Biochemist: A phenylalanine sits beside a proline at this site, with charged side chains nearby. The target is a bacterial polymerase nucleotidyl transferase domain-containing protein, and the binder is an 80-residue minibinder.

Target sequence: MICSNYNKNQKRKLIGQVVDQIAAGFRPQKIILFGSYAYGKVNDDSDVDLLVVMESKKRPPARAVEVSKAIQYYPFAMDIMVRTPDEIRKRLRLKDPFFIEVIEKGKVLYEQ

Starting binder: SKEDKEEQLKELEEGNKLLIQIHEIIKNKGDIKELIRKIERFLYYRRKIKESPEPDPEIVDEIDIVHDRIAYFVKRAANQ

Computed backbone of the complex, before any changes:
């Protein structure tokens, strides 16, 4: 549920603040915005979709929880996916259309 | 067993192929009956992996990731 009191510029600023918090807490290689906010049509029900690229020894669900806990509450839905560079390379070799789309169309919001 | 893990890997490979096929049907606004059949076939392979005598945790994680990607494409298509 996204609050209608936020305009486009306010949402973009808040997304930037989230990215800054993740970058400060985890020093990832890259954070990529994908989905509706990067290349789709945004509506009131749209989630903010982030791919965080970083090394981790944890299983994928635990990584997403860890990153989510480091973010202060924001008045919009977020979907955070955390993958290592090797995992992304593997999915691209397999021709996974999701990762191809994210890499080709996504907006890089942070990069080391 | 070695044979059990090899069967799970084959089932995962089929799941990855189905992901690509499902995406193409959705992208091209293809036959919805064919889409449903592909999804049901994917769910069959996912169940086979999870019902294996010794489910390999990494293979289970991978097929669940593919499941989430299929769900993502289906949800996006339903929203437009």
């Amino acid at each position: 549920m996204i609050c209608s009191n936020y305009n486009k510029n306010q949402k973009r600023k808040l997304i930037g603040q989230v990215v800054d918090q993740i970058a400060a807490g985890f020093r990832p290689q890259k954070i990529i915005l994908f989905g509706s906010y990067a290349y789709g049509k945004v509506n009131d029900d749209s989630d903010v979709d982030l791919l965080v690229v970083m090394e981790s020894k944890k299983r994928p669900p635990a990584r997403a929880v860890e990153v989510s806990k480091a973010i202060q509450y924001y008045p919009f839905a977020m979907d955070i996916m955390v993958r290592t560079p090797d995992e992304i390379r593997k999915r691209l070799r397999l021709k996974d259309p999701f990762f191809i789309e994210v890499i080709e169309k996504g907006k890089v919001l942070y990069e080391q | 067993s070695k044979e059990d893990k090899e069967e799970q890997l084959k089932e995962l490979e089929e799941g990855n192929k189905l992901l690509i096929q499902i995406h193409e049907i959705i992208k091209n606004k293809g036959d919805i009956k064919e889409l449903i059949r592909k999804i049901e076939r994917f769910l069959y392979y996912r169940r086979k992996i999870k019902e294996s005598p010794e489910p390999d945790p990494e293979i289970v994680d991978e097929i669940d990731i593919v499941h989430d990607r299929i769900a993502y494409f289906v949800k996006r298509a339903a929203n437009q």

How do they meet?

Structural biologist: That phenylalanine is the target's Phe98. The binder's first and third helices cover it and neighbouring Pro97, while salt bridges reach the target's Asp47, Arg59, Arg91 and Glu101. All the structures and shifts in binding we discuss come from computation, with no measurement behind them.

Biochemist: What happens with Glu62 to Gln plus Arg76 to Lys, in the binder's third helix?

Structural biologist: The variant comes out far behind the starting design in the prediction. Glu62 pairs with the target's Arg91 beforehand, and Arg76 with its Glu101; afterwards the binder has no reliable placement. Glutamine removes a charge and lysine shortens the reach of another, so either could be responsible.

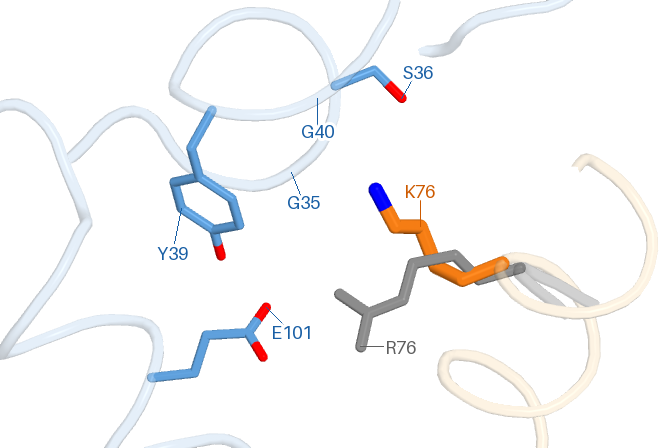
The binder's Arg76 to Lys swap near target Tyr39 and Glu101, with the old side chain gray, the new one orange and target residues blue. These views use one predicted model apiece and draw its polar contacts as dashes; the text follows the consensus of the predictions, so the two can differ.

Biochemist: And Tyr72 to Phe, on the same helix?

Structural biologist: That is less likely to bind, by the model. The ring still lies against target Phe98 and adds Phe34, while binder Arg69 picks up target Met81. Extra packing doesn't explain a setback, but since the swap removes only a hydroxyl, I infer that this polar group is useful.

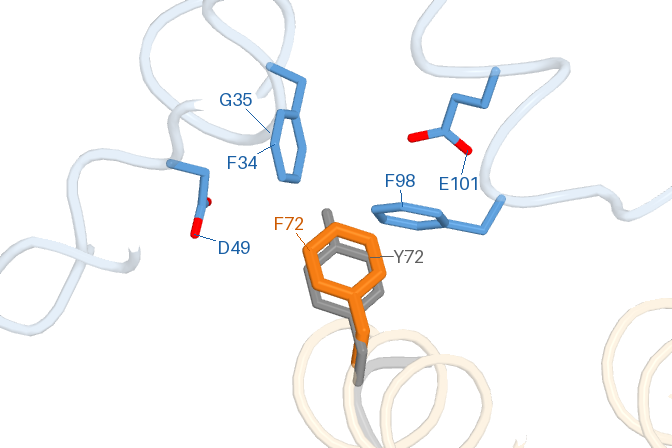
Binder Tyr72 to Phe, with target Phe34, Phe98 and Glu101.

Biochemist: How about Tyr72 to Ile together with its neighbour, Phe73 to Tyr?

Structural biologist: The prediction puts it far behind. Both original rings rest on target Phe98, and Phe73 also on Pro97, but the variant cannot be docked with confidence. Losing one ring or adding a hydroxyl to the other might spoil that nonpolar fit.

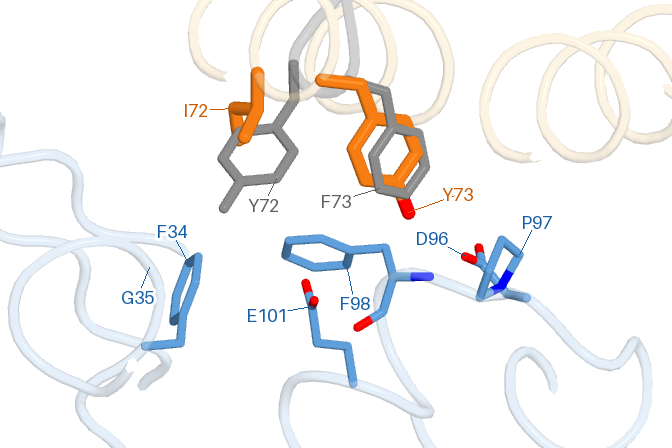
Binder Tyr72 to Ile and Phe73 to Tyr, near target Phe34, Pro97 and Phe98.

Biochemist: What does Phe73 to Met do by itself?

Structural biologist: It makes binding much less likely, by the model. No trustworthy arrangement replaces the packing on target Pro97 and Phe98. Methionine is hydrophobic but flexible, which suggests that this patch needs the flat, rigid face of a ring.

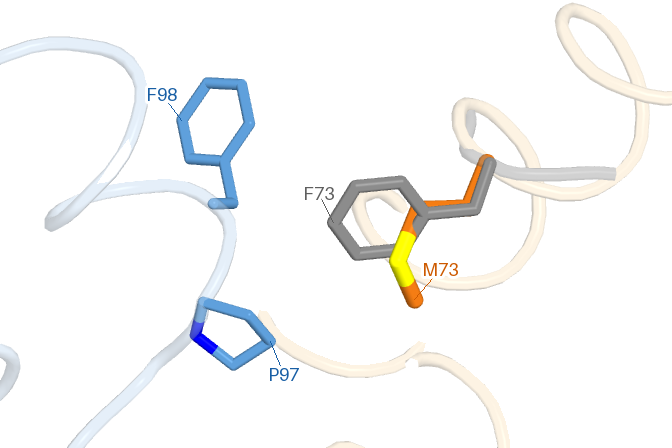
Binder Phe73 to Met, beside target Pro97 and Phe98.

Biochemist: Suppose the swaps are Phe73 to Leu and Arg76 to Tyr.

Structural biologist: That pair trails by a wide margin in the prediction. It gives up both the ring on target Pro97 and Phe98 and the positive charge facing Glu101. The binder's position becomes uncertain, and I can't divide the damage between the swaps.

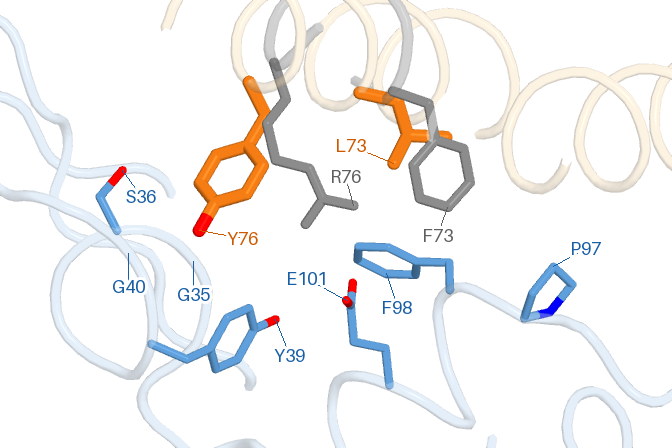
Binder Phe73 to Leu and Arg76 to Tyr, with target Pro97, Phe98 and Glu101.

Biochemist: What about combining Tyr72 to Phe with Phe73 to Met?

Structural biologist: By the model, this is far less likely to bind. Where the original rings cover target Pro97 and Phe98, there is no dependable interface to inspect. That matches the methionine swap alone, so the working design is still the starting sequence.

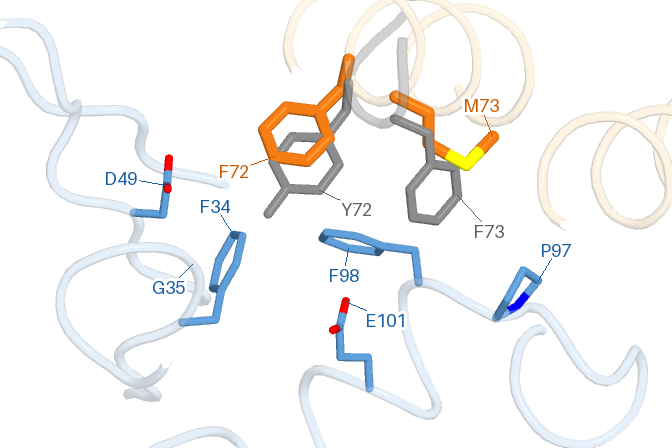
Binder Tyr72 to Phe and Phe73 to Met, near target Phe34, Pro97 and Phe98.

Biochemist: And Asn16 to Gln in the first helix, with Tyr72 to Trp?

Structural biologist: It comes out behind in the prediction. Asn16 hydrogen-bonds to target Arg91, whereas the longer glutamine only grazes Arg91 and Leu94. Tryptophan keeps target Phe98 and spreads onto Phe34 and Gly35. The lost hydrogen bond or the missing tyrosine hydroxyl may outweigh that broader coverage.

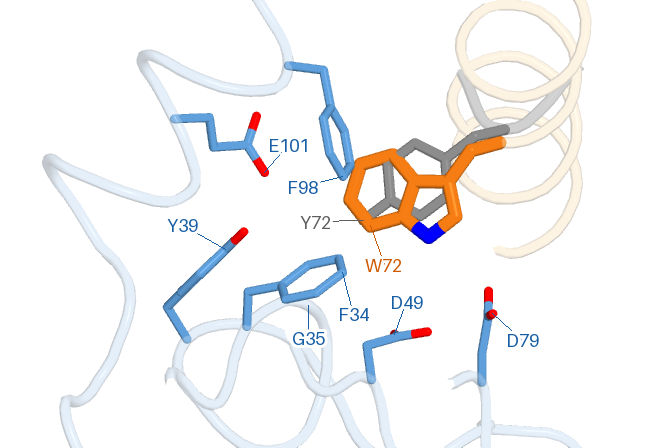
Binder Tyr72 to Trp, among target Phe34, Gly35 and Phe98.

Biochemist: What comes of Lys29 to Gly, in a binder loop?

Structural biologist: The prediction is about level with the working design. Neither residue makes lasting contact with the target, which probably explains the tolerance. Binder Arg69 gains packing on target Phe99 without evident benefit, and the swap is not kept.

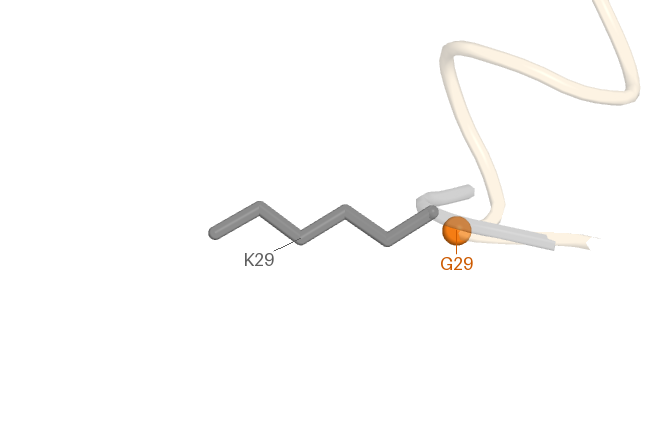
Binder Lys29 to Gly, with no target residue close enough to draw.

Biochemist: How does Asn16 to Asp fare?

Structural biologist: It is about as likely to bind as before, by the model. The hydrogen bond to target Arg91 becomes a salt bridge from a similarly sized side chain. Perhaps the cost of drawing a charge out of water offsets the added attraction. Asn16 stays.

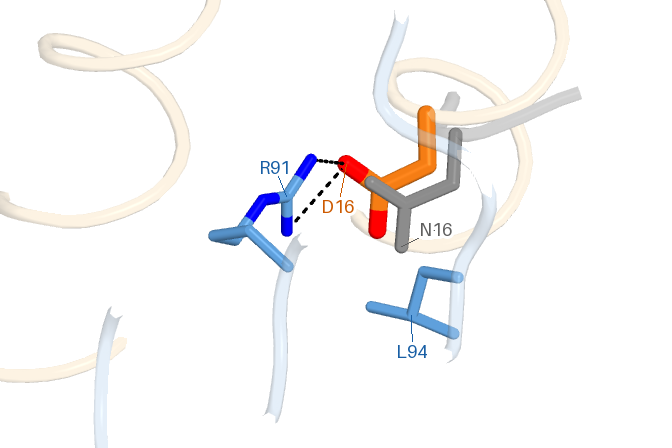
Binder Asn16 to Asp, near target Arg91 and Leu94.

Biochemist: And Phe73 to Val?

Structural biologist: Valine falls far behind in the prediction, with no convincing bound arrangement. It is probably too short to cover target Pro97 and Phe98 as the ring does, and its branching near the backbone is generally unfavorable in a helix.

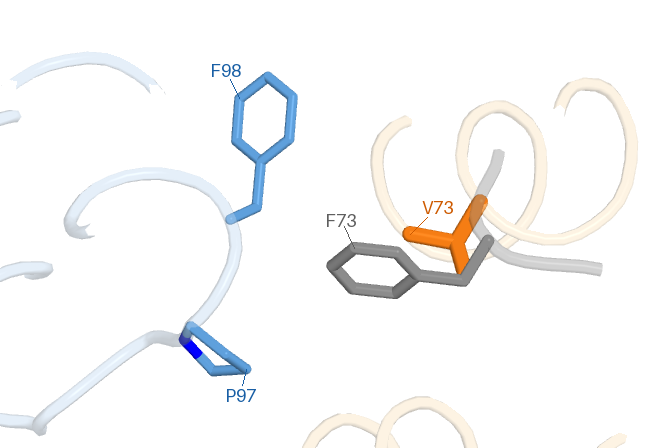
Binder Phe73 to Val, next to target Pro97 and Phe98.

Biochemist: What about Asp61 to Asn, earlier in the third helix?

Structural biologist: The model makes that much less likely to bind. Aspartate forms a salt bridge with Arg59 in a target loop, while neutral asparagine merely brushes target Pro60 and Glu87. New packing elsewhere, binder Leu19 on target Asp96 and binder Arg69 on target Met81 and Phe99, doesn't compensate. With size nearly unchanged, charge seems to be what matters.

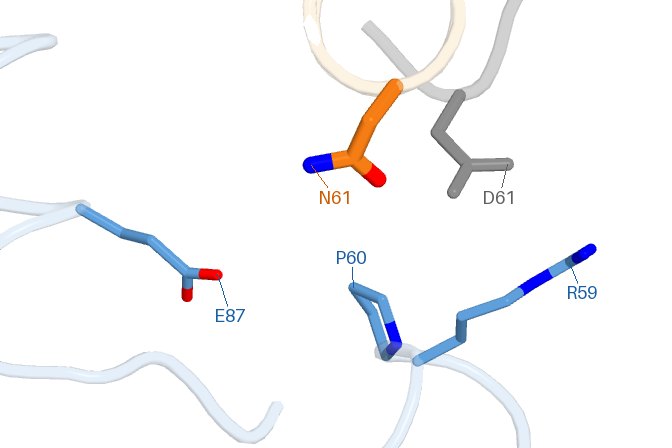
Binder Asp61 to Asn, with target Arg59, Pro60 and Glu87.

Biochemist: Take Lys27 to Glu in the first helix, along with Glu62 to Asp.

Structural biologist: This variant comes out ahead in the prediction, and both swaps enter the working design. The shorter acid at 62 changes salt-bridge partner from target Arg91 to Lys90. Position 27 has no persistent target contact either way, though reversing its charge could alter the binder's overall electrostatics. The new pairing is a plausible reason, but neither swap can take sole credit.

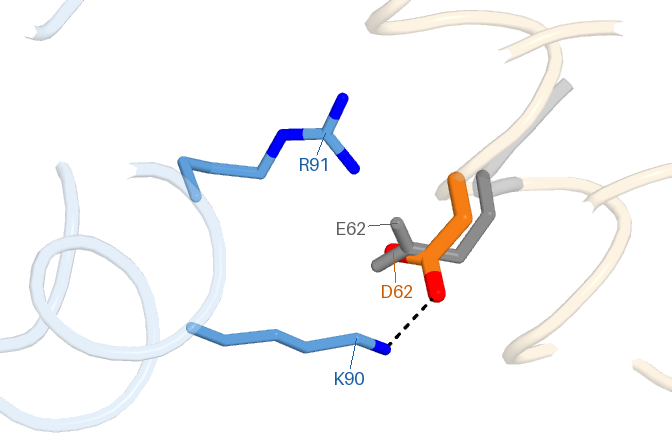
Binder Glu62 to Asp, beside target Lys90 and Arg91.

Biochemist: From there, what does Asp62 to Leu do?

Structural biologist: It drops far behind the new working design in the prediction. The salt bridge to target Lys90 disappears, and leucine finds no steady partner. A hydrocarbon side chain apparently offers little to this charged stretch of target helix.

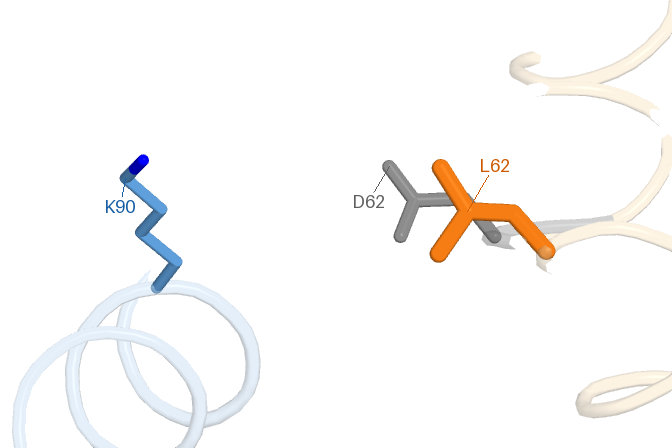
Binder Asp62 to Leu, near target Lys90.

Biochemist: And Gln21 to Glu, in the first helix?

Structural biologist: The modelled likelihood of binding hardly moves. Neither side chain consistently touches the target, so the added charge presumably has little to act on. The working design keeps Gln21.

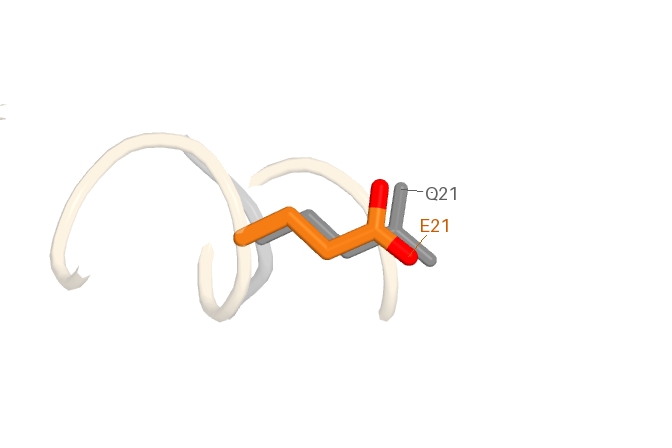
Binder Gln21 to Glu, with no target residue near enough to show.

Biochemist: What about Pro57 to Ile, near the start of the third helix?

Structural biologist: That is more likely to bind, by the model, and it is carried forward. Proline scarcely reaches target Arg59, whereas isoleucine packs against it. Arginine has a hydrocarbon stem as well as a charged tip, so a nonpolar neighbour may complement the salt bridge from binder Asp61.

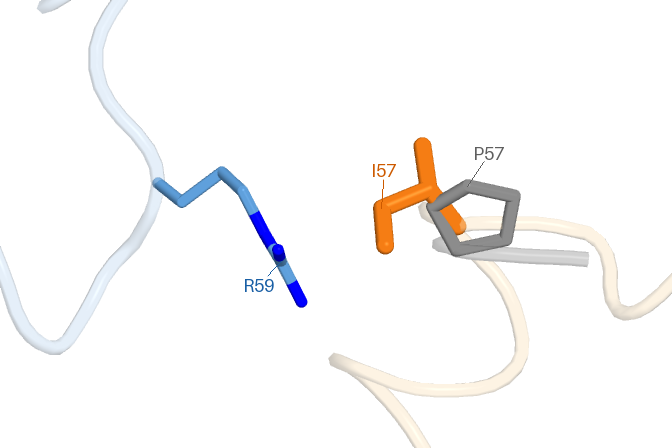
Binder Pro57 to Ile, alongside target Arg59.

Biochemist: How does Arg76 to Lys do on its own?

Structural biologist: The prediction leaves it far behind the working design. Arginine bridges to target Glu101, but lysine holds no stable contact despite having the same charge. Arginine's longer reach and forked hydrogen-bonding tip seem necessary, which may also help explain the earlier variant containing this swap.

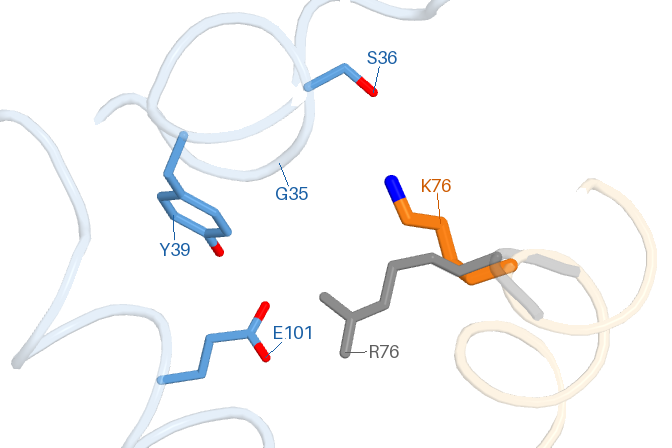
Binder Arg76 to Lys, near target Tyr39 and Glu101.

Biochemist: And Arg69 to Ser, in the middle of the third helix?

Structural biologist: Serine comes out ahead in the prediction and joins the working design. Arginine lies against target Met81 and Phe98; serine keeps Phe98 and hydrogen-bonds to target Asp96. Binder Ile65 gains packing on target Arg91 and Phe99, and binder Asp68 pairs with target Arg83, although binder Ile20 loses target Lys95. In the starting design Arg69 sits close to the like-charged Arg83, so removing its bulk and charge may let the helix settle more snugly.

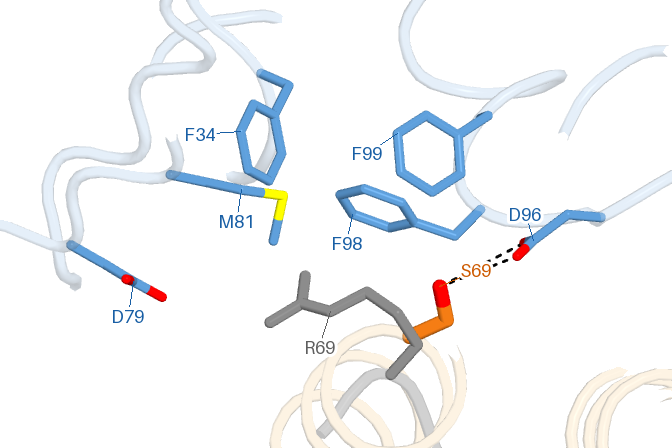
Binder Arg69 to Ser, among target Met81, Asp96, Phe98 and Phe99.

Biochemist: Which design is best overall?

Structural biologist: The one carrying Lys27 to Glu, Pro57 to Ile, Glu62 to Asp and Arg69 to Ser. By the model, it is far more likely to bind than the start, and its interface is predicted with confidence.

Final binder: SKEDKEEQLKELEEGNKLLIQIHEIIENKGDIKELIRKIERFLYYRRKIKESPEPDIEIVDDIDIVHDSIAYFVKRAANQ

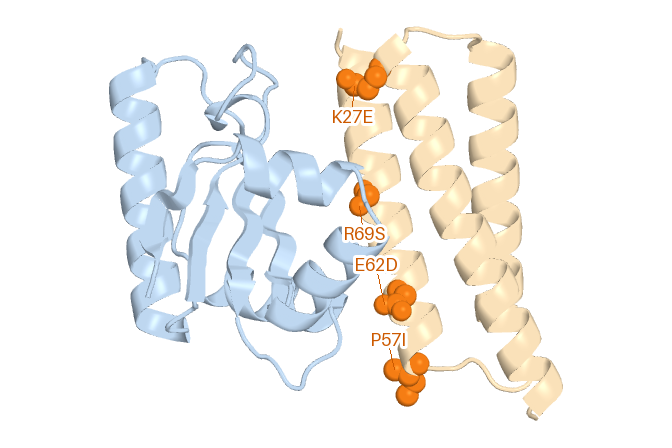
The final complex, with the target pale blue, the binder pale orange and side chains that differ from the start as orange spheres.

Biochemist: So what does this target want from a binder?

Structural biologist: The predictions favor an aromatic centre flanked by well-matched charges. Binder Phe73 covers target Pro97 and Phe98, with binder Leu19 and His23 also against that proline. Binder Tyr72 packs on target Phe34 and Phe98, and in the final design it hydrogen-bonds to Glu101, a possible reason its hydroxyl matters.

Around that centre, they favor acids at binder positions 61 and 62, facing target Arg59 and Lys90, and arginine at 76 for target Glu101. Binder Asp68 and Lys75 add bridges to target Arg83 and Asp47. Isoleucine suits 57, small polar serine suits 69, with Ile65 packing nearby, and either asparagine or aspartate serves at 16.

They argue against replacing either central ring, removing the acid at 61 or 62, treating lysine as equivalent to arginine at 76, or keeping a bulky positive side chain at 69 near target Arg83.